# Design review: a minibinder against an endonuclease VII domain-containing protein

The target was an endonuclease VII domain-containing protein from Mycobacteriales. Its site comprised a helix bearing a tryptophan, tyrosines and several charged residues, together with nearby loops.

Target sequence: MKNYGLTAEDYWKLYEHQRKINEANGLPGVCAICGKGKGLKKNLAVDHDHKTGYVRGLLETCCNRNVLGHLGDSIEALERAIEYLKNPPAFDVIGKVVAPIESGQGLDIRPETKEET

Starting binder, 78 residues: GPEEEKEARLAAVKKLAAEILKEAGEKEMSEEELGKRLPKLLMKHAKSMDEFMEFMPVVMDMMDDFLEKEKAKRAAAQ

In silico complex, binder last:
């Protein structure tokens, strides 16, 4: 039988624990992944392991659904996301190019060959 | 309606939490004791676990603000 007898005191303790850890890391909220959110506008999600039913922690809805849920609760998928950020394929293929929306001013994207640069 | 009643319950919880925190300042109540009394207050007034989870961050912020002010007050008195 899965254990999901989360009491009000258990929730209070978990919330405070996560908040203190985040504060020690310079993060303003409670979410165990992004370090944001206090549950003031929308309740934090009570995340659990779908195989065991054990409560894992309190997460912002986006971290629960769009990070863990979208990636299938997969450690391997999360590891690939980490490697992507560390080594973006664009850097290897096109070099460091500033996206047009961030530049505010058009960078000359020249159609010329690499010889000129 | 139901949202107005919920807001009234939250307002009542905030008022009672403020009274507990005032008592804590007068009697030097520990953070551990506050962490027992404040959840119990919430449990008495929240209609559900969802409502408890909704009200709890507000009360937690009140407690944190109180503890920060108490710490600053003691530091200034030394």
């Amino acid at each position: 039988m899965k254990n999901y007898g989360l009491t009000a005191e258990d929730y209070w303790k978990l919330y405070e624990h996560q908040r203190k850890i985040n504060e020690a890391n310079g993060l303003p909220g409670v979410c165990a992944i992004c370090g944001k959110g206090k549950g003031l506008k929308k309740n934090l999600a009570v995340d659990h392991d779908h195989k065991t039913g054990y409560v894992r922690g309190l997460l912002e809805t986006c971290c629960n659904r769009n990070v863990l849920g979208h990636l299938g609760d997969s450690i391997e998928a999360l590891e690939r996301a980490i490697e992507y950020l560390k080594n973006p394929p664009a850097f290897d293929v096109i070099g460091k190019v500033v996206a047009p929306i961030e530049s505010g001013q058009g960078l000359d994207i020249r159609p010329e060959t690499k010889e000129e640069t | 309606g139901p949202e107005e009643e919920k807001e009234a319950r939250l307002a009542a919880v905030k008022k009672l939490a403020a009274e507990i925190l005032k008592e804590a300042g007068e009697k030097e109540m520990s953070e551990e004791e506050l962490g027992k009394r404040l959840p119990k207050l919430l449990m008495k007034h929240a209609k559900s676990m969802d409502e408890f989870m909704e009200f709890m961050p507000v009360v937690m912020d009140m407690m944190d603000d109180f503890l920060e002010k108490e710490k600053a007050k003691r530091a200034a008195a030394q």

The binder's second and third helices lay against target Tyr11, Trp12 and Tyr15, with the third also reaching the target loop around Leu40. All structures, and all judgments of whether a substitution helped, harmed or preserved binding, came from computation rather than measurement.

## Round 1: p.Leu38Phe and p.Pro39Met

In the binder's second helix, Leu38 rested on target Trp12, and Pro39 touched target Glu9 and Trp12. Replacing them with phenylalanine and methionine made the design far less likely to bind, by the model, and the starting design was retained.

No reliable bound structure emerged. The larger side chains may have crowded the tryptophan, but this round could not separate their effects.

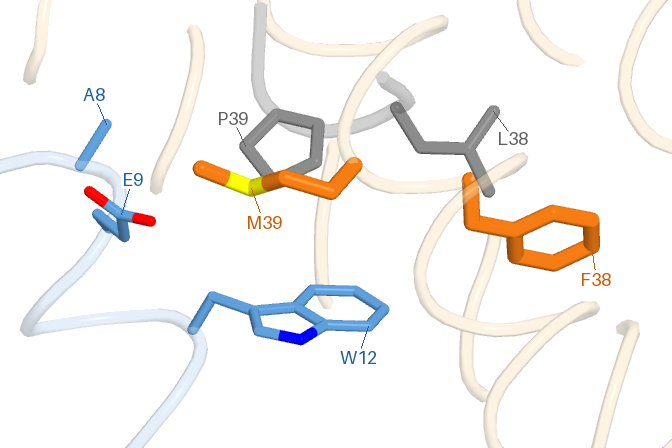
Binder p.Leu38Phe and p.Pro39Met beside target Ala8, Glu9 and Trp12, with old side chains gray, new ones orange and target residues blue. Each close-up shows one of several predicted models, with close polar atoms joined by dashes; a bond that most other predictions lack is treated as absent in the text.

## Round 2: p.Met56Phe

Met56, in the binder's third helix, sat among target Tyr11, Trp12 and Tyr15. With phenylalanine there, the model judged binding much less likely, and the substitution was dropped.

The binder could not be placed with confidence. A rigid ring probably did not fit a space to which flexible methionine could adapt.

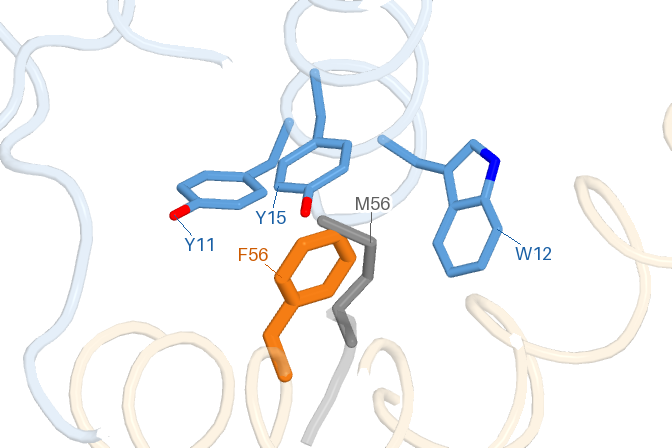
Binder p.Met56Phe with target Tyr11, Trp12 and Tyr15.

## Round 3: p.Met63Ile

Farther along the third helix, binder Met63 touched target Trp12. The isoleucine variant was about as likely to bind, by the model, and was not adopted.

Ile63 still met the tryptophan, while binder Val59 lost touch with it and binder Met49 reached target Thr7. Either hydrophobic side chain seemed adequate here.

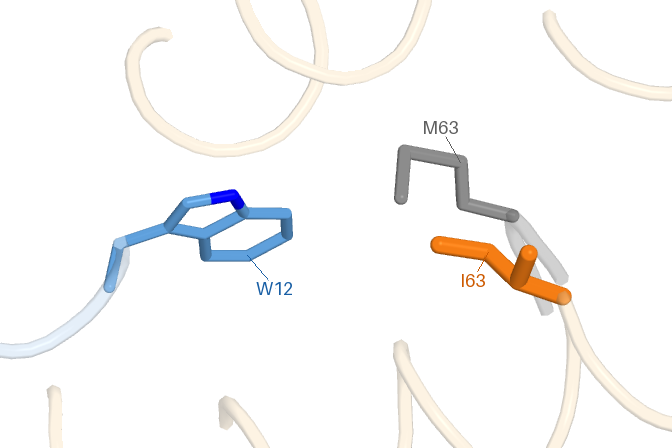
Binder p.Met63Ile beside target Trp12.

## Round 4: p.Leu42Trp and p.Met53Tyr

Binder Leu42, in the second helix, lay against target Trp12, and binder Met53, in the third, against target Tyr11. Making both aromatic sharply lowered the modelled likelihood of binding, so neither change was kept.

The prediction settled on no dependable arrangement. Excess bulk against the target's own rings was a plausible cause, at either position or both.

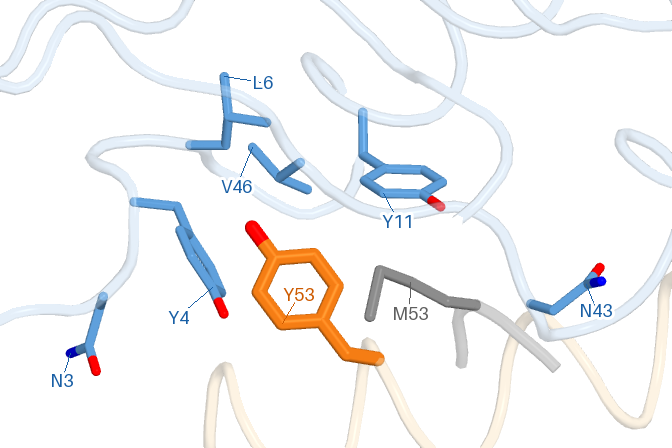
Binder p.Met53Tyr amid target residues including Tyr4, Tyr11, Asn43 and Val46.

## Round 5: p.Pro57Glu

Pro57, in the binder's third helix, nestled between target Tyr15 and the target loop residues Lys38, Gly39 and Leu40. Glutamate probably made binding less likely, by the model, and proline stayed.

Glu57 kept contact with target Lys38 and Leu40 but not Tyr15 or Gly39, while binder Met43 reached target Met1. The acid formed no salt bridge with the lysine, so it may have given up snug packing for little return.

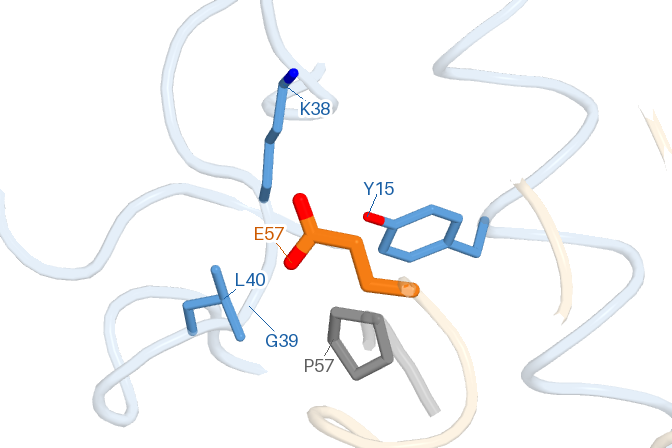
Binder p.Pro57Glu with target Tyr15, Lys38, Gly39 and Leu40.

## Round 6: p.Leu42Pro and p.Glu54Arg

Proline replaced binder Leu42, a partner of target Trp12, and arginine replaced binder Glu54, a third-helix residue without a consistent target contact. By the model, this variant was far less likely to bind than the best design so far, and it was discarded.

Its bound position was uncertain. Proline lacks the amide hydrogen needed for helical hydrogen bonding and may have distorted the second helix, although the arginine could also have contributed.

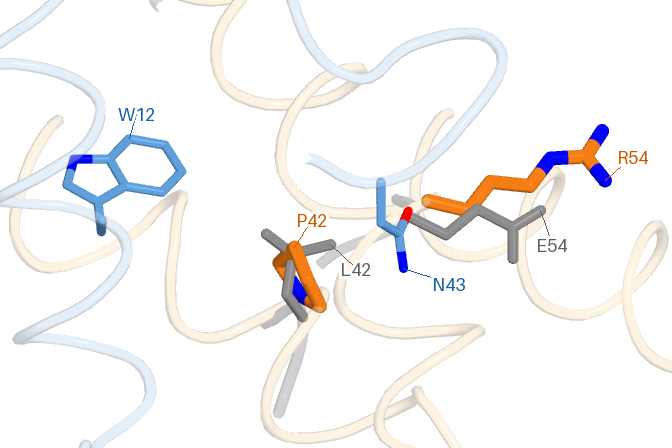
Binder p.Leu42Pro and p.Glu54Arg, overlaid on the earlier design's pose, with target Trp12 and Asn43.

## Round 7: p.Pro39Ile

Binder Pro39, next to target Glu9 and Trp12, was changed alone to isoleucine. Predicted binding became far less likely, and proline was retained.

No convincing complex formed in the model. Together with round 1, this suggested that the position needed proline's compact ring or backbone shape, and that hydrophobicity was not enough.

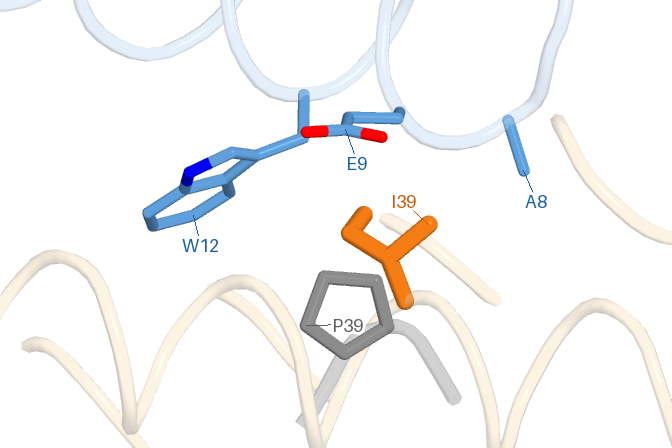
Binder p.Pro39Ile near target Ala8, Glu9 and Trp12.

## Round 8: p.Leu42Arg

Arginine took the place of binder Leu42 against target Trp12. The model rated the variant much less likely to bind, and it was set aside.

There was no trustworthy interface to inspect, but burying a long, charged side chain was probably costly. Every variant tried at this position had fared badly, consistent with a need for a medium-sized, nonpolar residue suited to a helix.

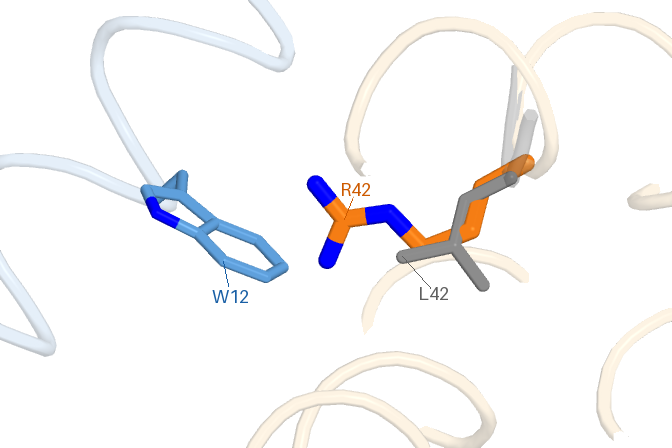
Binder p.Leu42Arg, superimposed on the earlier design's pose, beside target Trp12.

## Round 9: p.Glu54Asn

Binder Glu54, which had no lasting partner on the target, became asparagine. This design was more likely to bind, by the model, and became the best design so far.

Asn54 hydrogen-bonded to the backbone of target Leu40 and made a backbone hydrogen bond with target Asn43. Binder Met53 also reached that asparagine, while binder Pro57 lost target Gly39. The short, neutral amide, able to donate as well as accept hydrogen bonds, apparently suited the loop better than a longer acid.

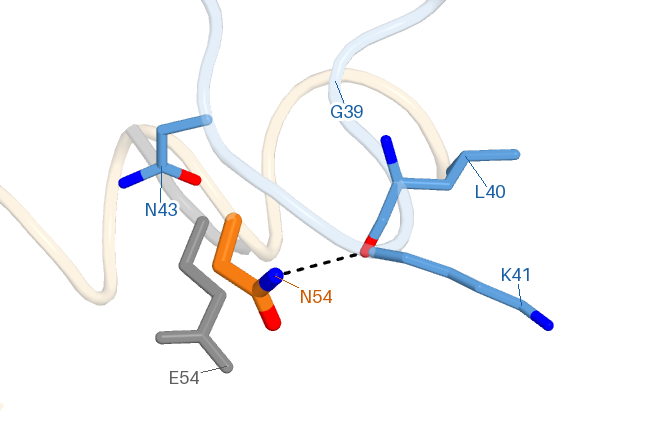
Binder p.Glu54Asn with target Gly39, Leu40, Lys41 and Asn43.

## Round 10: p.Leu38Phe and p.Glu68Lys

On the design carrying Asn54, phenylalanine replaced binder Leu38 beside target Trp12, and lysine replaced binder Glu68, a third-helix residue with no regular target contact. The modelled likelihood of binding rose, and both substitutions were carried forward.

Phe38 lay against the tryptophan, and Lys68 formed a salt bridge with target Glu23. Binder Asp61 also paired with target Lys38. Aromatic packing, charge pairing or both could have helped. The tolerance of Phe38 here pointed to p.Pro39Met as the likelier problem in round 1.

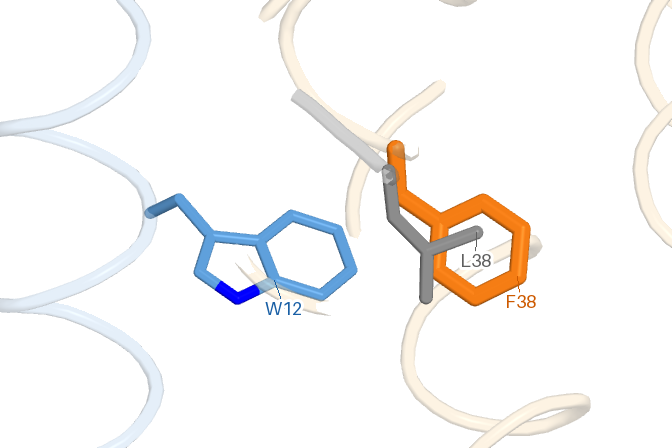
Binder p.Leu38Phe beside target Trp12.

## Round 11: p.Met56Thr

Binder Met56, surrounded by target Tyr11, Trp12 and Tyr15, was shortened to threonine. The model found binding more likely, making this the best design so far.

Thr56 touched the same aromatic residues. Elsewhere, binder Met43 gained target Glu9, and binder Met49 gained target Asn3 and Ala8. A smaller side chain may have let the helices settle closer to the target, which would also fit the poor result with phenylalanine.

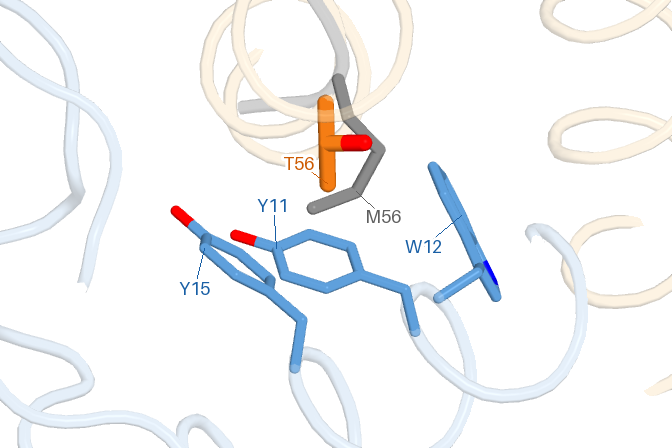
Binder p.Met56Thr among target Tyr11, Trp12 and Tyr15.

## Round 12: p.Phe52Val

Phe52, in the binder's third helix, now contacted target Ala8, Tyr11 and Trp12. Valine left the predicted likelihood of binding essentially unchanged and was not taken up.

Val52 reached only target Ala8. Among other shifts, binder Pro39 gained target Ala8 and binder Met53 gained target Val46, while binder Pro57 lost target Lys38. New packing nearby may have offset the missing ring.

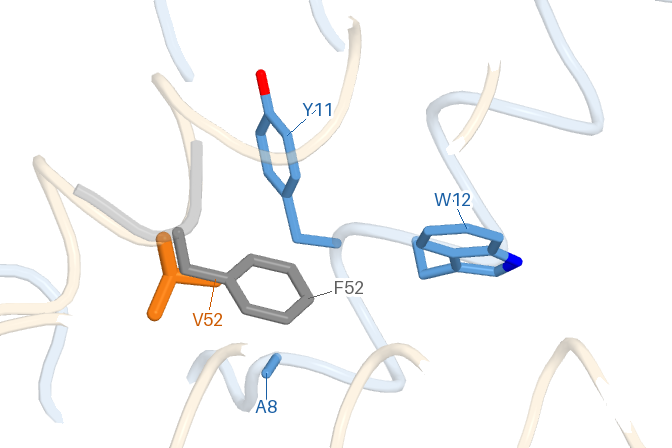
Binder p.Phe52Val with target Ala8, Tyr11 and Trp12.

## Round 13: p.Met49Tyr

Early in the third helix, binder Met49 touched target Asn3, Ala8 and Tyr11. With tyrosine, binding was about equally likely in the model, so methionine remained.

Tyr49 instead lay against target Met1, Lys2 and Asn3 and hydrogen-bonded to the backbone of target Leu6. It appeared to trade contact with the target's helix for similarly useful contact with its N-terminal loop.

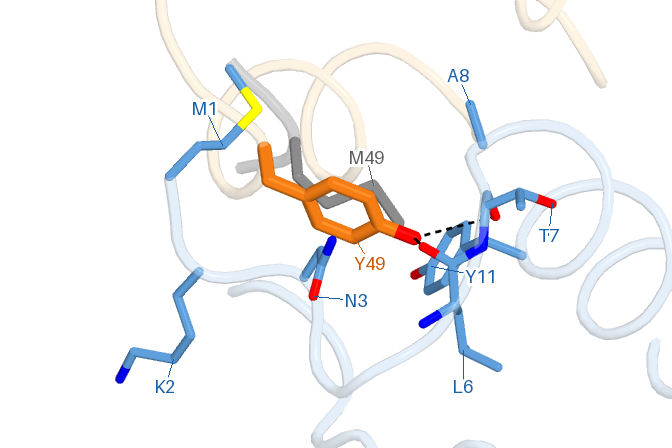
Binder p.Met49Tyr near target residues including Met1, Lys2, Asn3, Leu6 and Tyr11.

## Round 14: p.Phe52Asp

Aspartate replaced binder Phe52, whose ring met target Ala8, Tyr11 and Trp12. The resulting design was far less likely to bind, by the model, and was rejected.

No well-defined complex was predicted. Since valine had been tolerated, the likely cause was a charge stripped of water in a nonpolar patch, more than the loss of the ring.

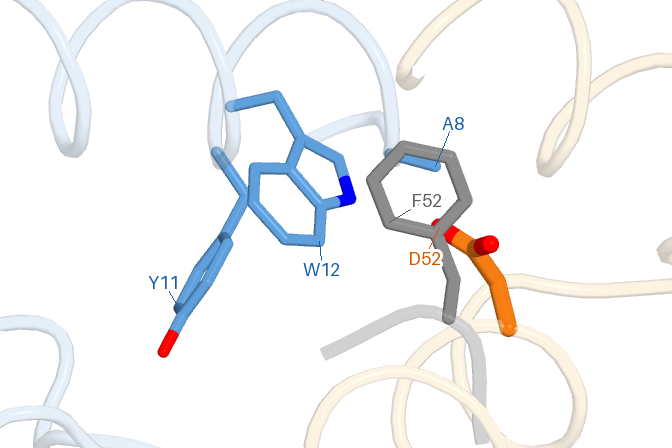
Binder p.Phe52Asp beside target Ala8, Tyr11 and Trp12.

## Round 15: p.Met43Val

Met43, in the binder's second helix, rested on target Ala8 and Glu9. The model considered the valine variant about as likely to bind as the best design so far, which stayed in place.

Val43 only grazed target Met1 and Ala8, suggesting that methionine's fuller contact had contributed little.

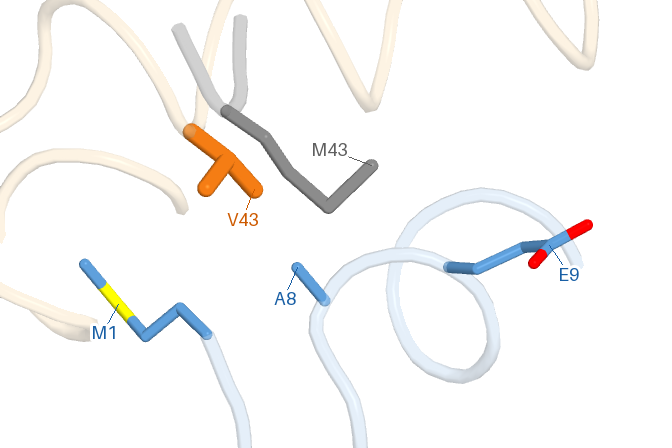
Binder p.Met43Val with target Met1, Ala8 and Glu9.

## Round 16: p.Phe38Ala and p.Thr56Met

Binder Phe38, on target Trp12, became alanine, while binder Thr56, among target Tyr11, Trp12 and Tyr15, reverted to methionine. Together they made binding less likely, by the model, and neither was kept.

Both new residues retained those partners, but binder Met43 lost target Glu9 and binder Met49 lost target Asn3. Those contacts had arrived with threonine, so the reversion plausibly undid its benefit. Alanine's smaller surface may also have mattered.

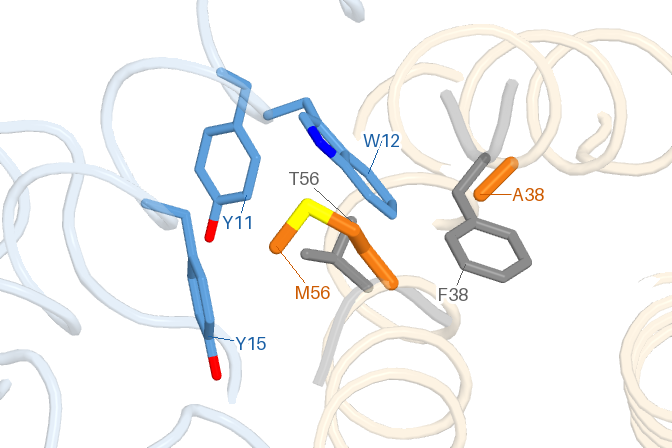
Binder p.Phe38Ala and p.Thr56Met with target Tyr11, Trp12 and Tyr15.

## Round 17: p.Phe52Ile

Binder Phe52, against target Ala8, Tyr11 and Trp12, was exchanged for isoleucine. The computed likelihood of binding held roughly steady, and phenylalanine stayed.

Ile52 touched only target Ala8. Binder Met53 gained target Val46, binder Met49 swapped target Asn3 and Ala8 for Leu6, and binder Met43 lost target Glu9. As with valine, nonpolar character seemed to matter more than an aromatic ring.

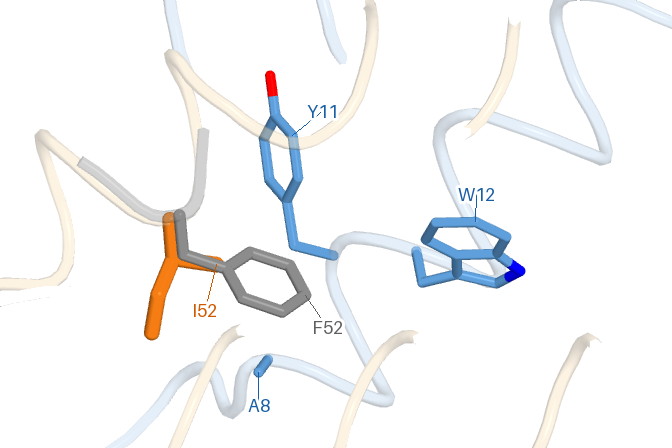
Binder p.Phe52Ile near target Ala8, Tyr11 and Trp12.

## The resulting design: p.Leu38Phe, p.Glu54Asn, p.Met56Thr and p.Glu68Lys

The best design overall came from round 11. By the model, it was far more likely to bind than the start, and its interface was predicted with confidence.

Final sequence: GPEEEKEARLAAVKKLAAEILKEAGEKEMSEEELGKRFPKLLMKHAKSMDEFMNFTPVVMDMMDDFLKKEKAKRAAAQ

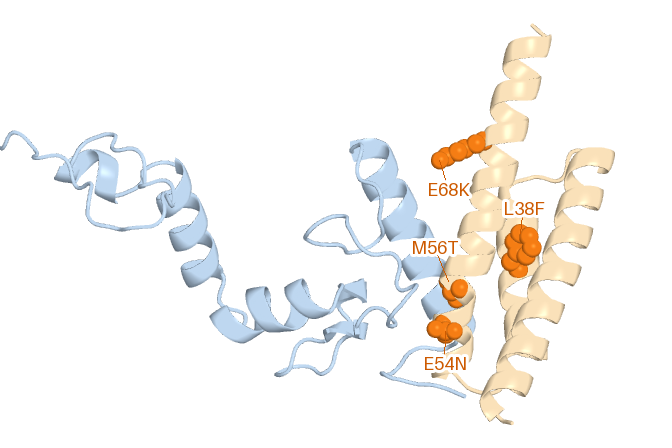
The whole final complex, with the target pale blue, the binder pale orange and side chains that differ from the start as orange spheres.

## What this target wants from a binder

The predictions favored a nonpolar cradle for target Trp12, built from binder Phe38, Pro39, Leu42, Phe52, Val59, Met60 and Met63, with binder Met49 and Met53 covering target Tyr11. Fit appeared to matter more than bulk: the preferred binder residues were proline at 39, leucine at 42 and the small threonine at 56. Binder positions 43, 49, 52 and 63 accepted other largely hydrophobic side chains without clear gain.

Facing the target's loop, the model preferred a neutral hydrogen-bonding residue, Asn54, and probably Pro57. Salt bridges bordered the core, joining binder Glu31, Asp61 and Asp64 to target Lys20, Lys38 and Arg19, respectively. Binder Phe38 and Lys68 were favored only as a pair, and the lysine's bridge to target Glu23 did not persist in the final structure.

The predictions argued against charge at binder positions 42 and 52, larger side chains at 39 and an aromatic ring at 56. Tryptophan or proline at 42 and tyrosine at 53 also warranted caution, although each was tried only alongside another substitution.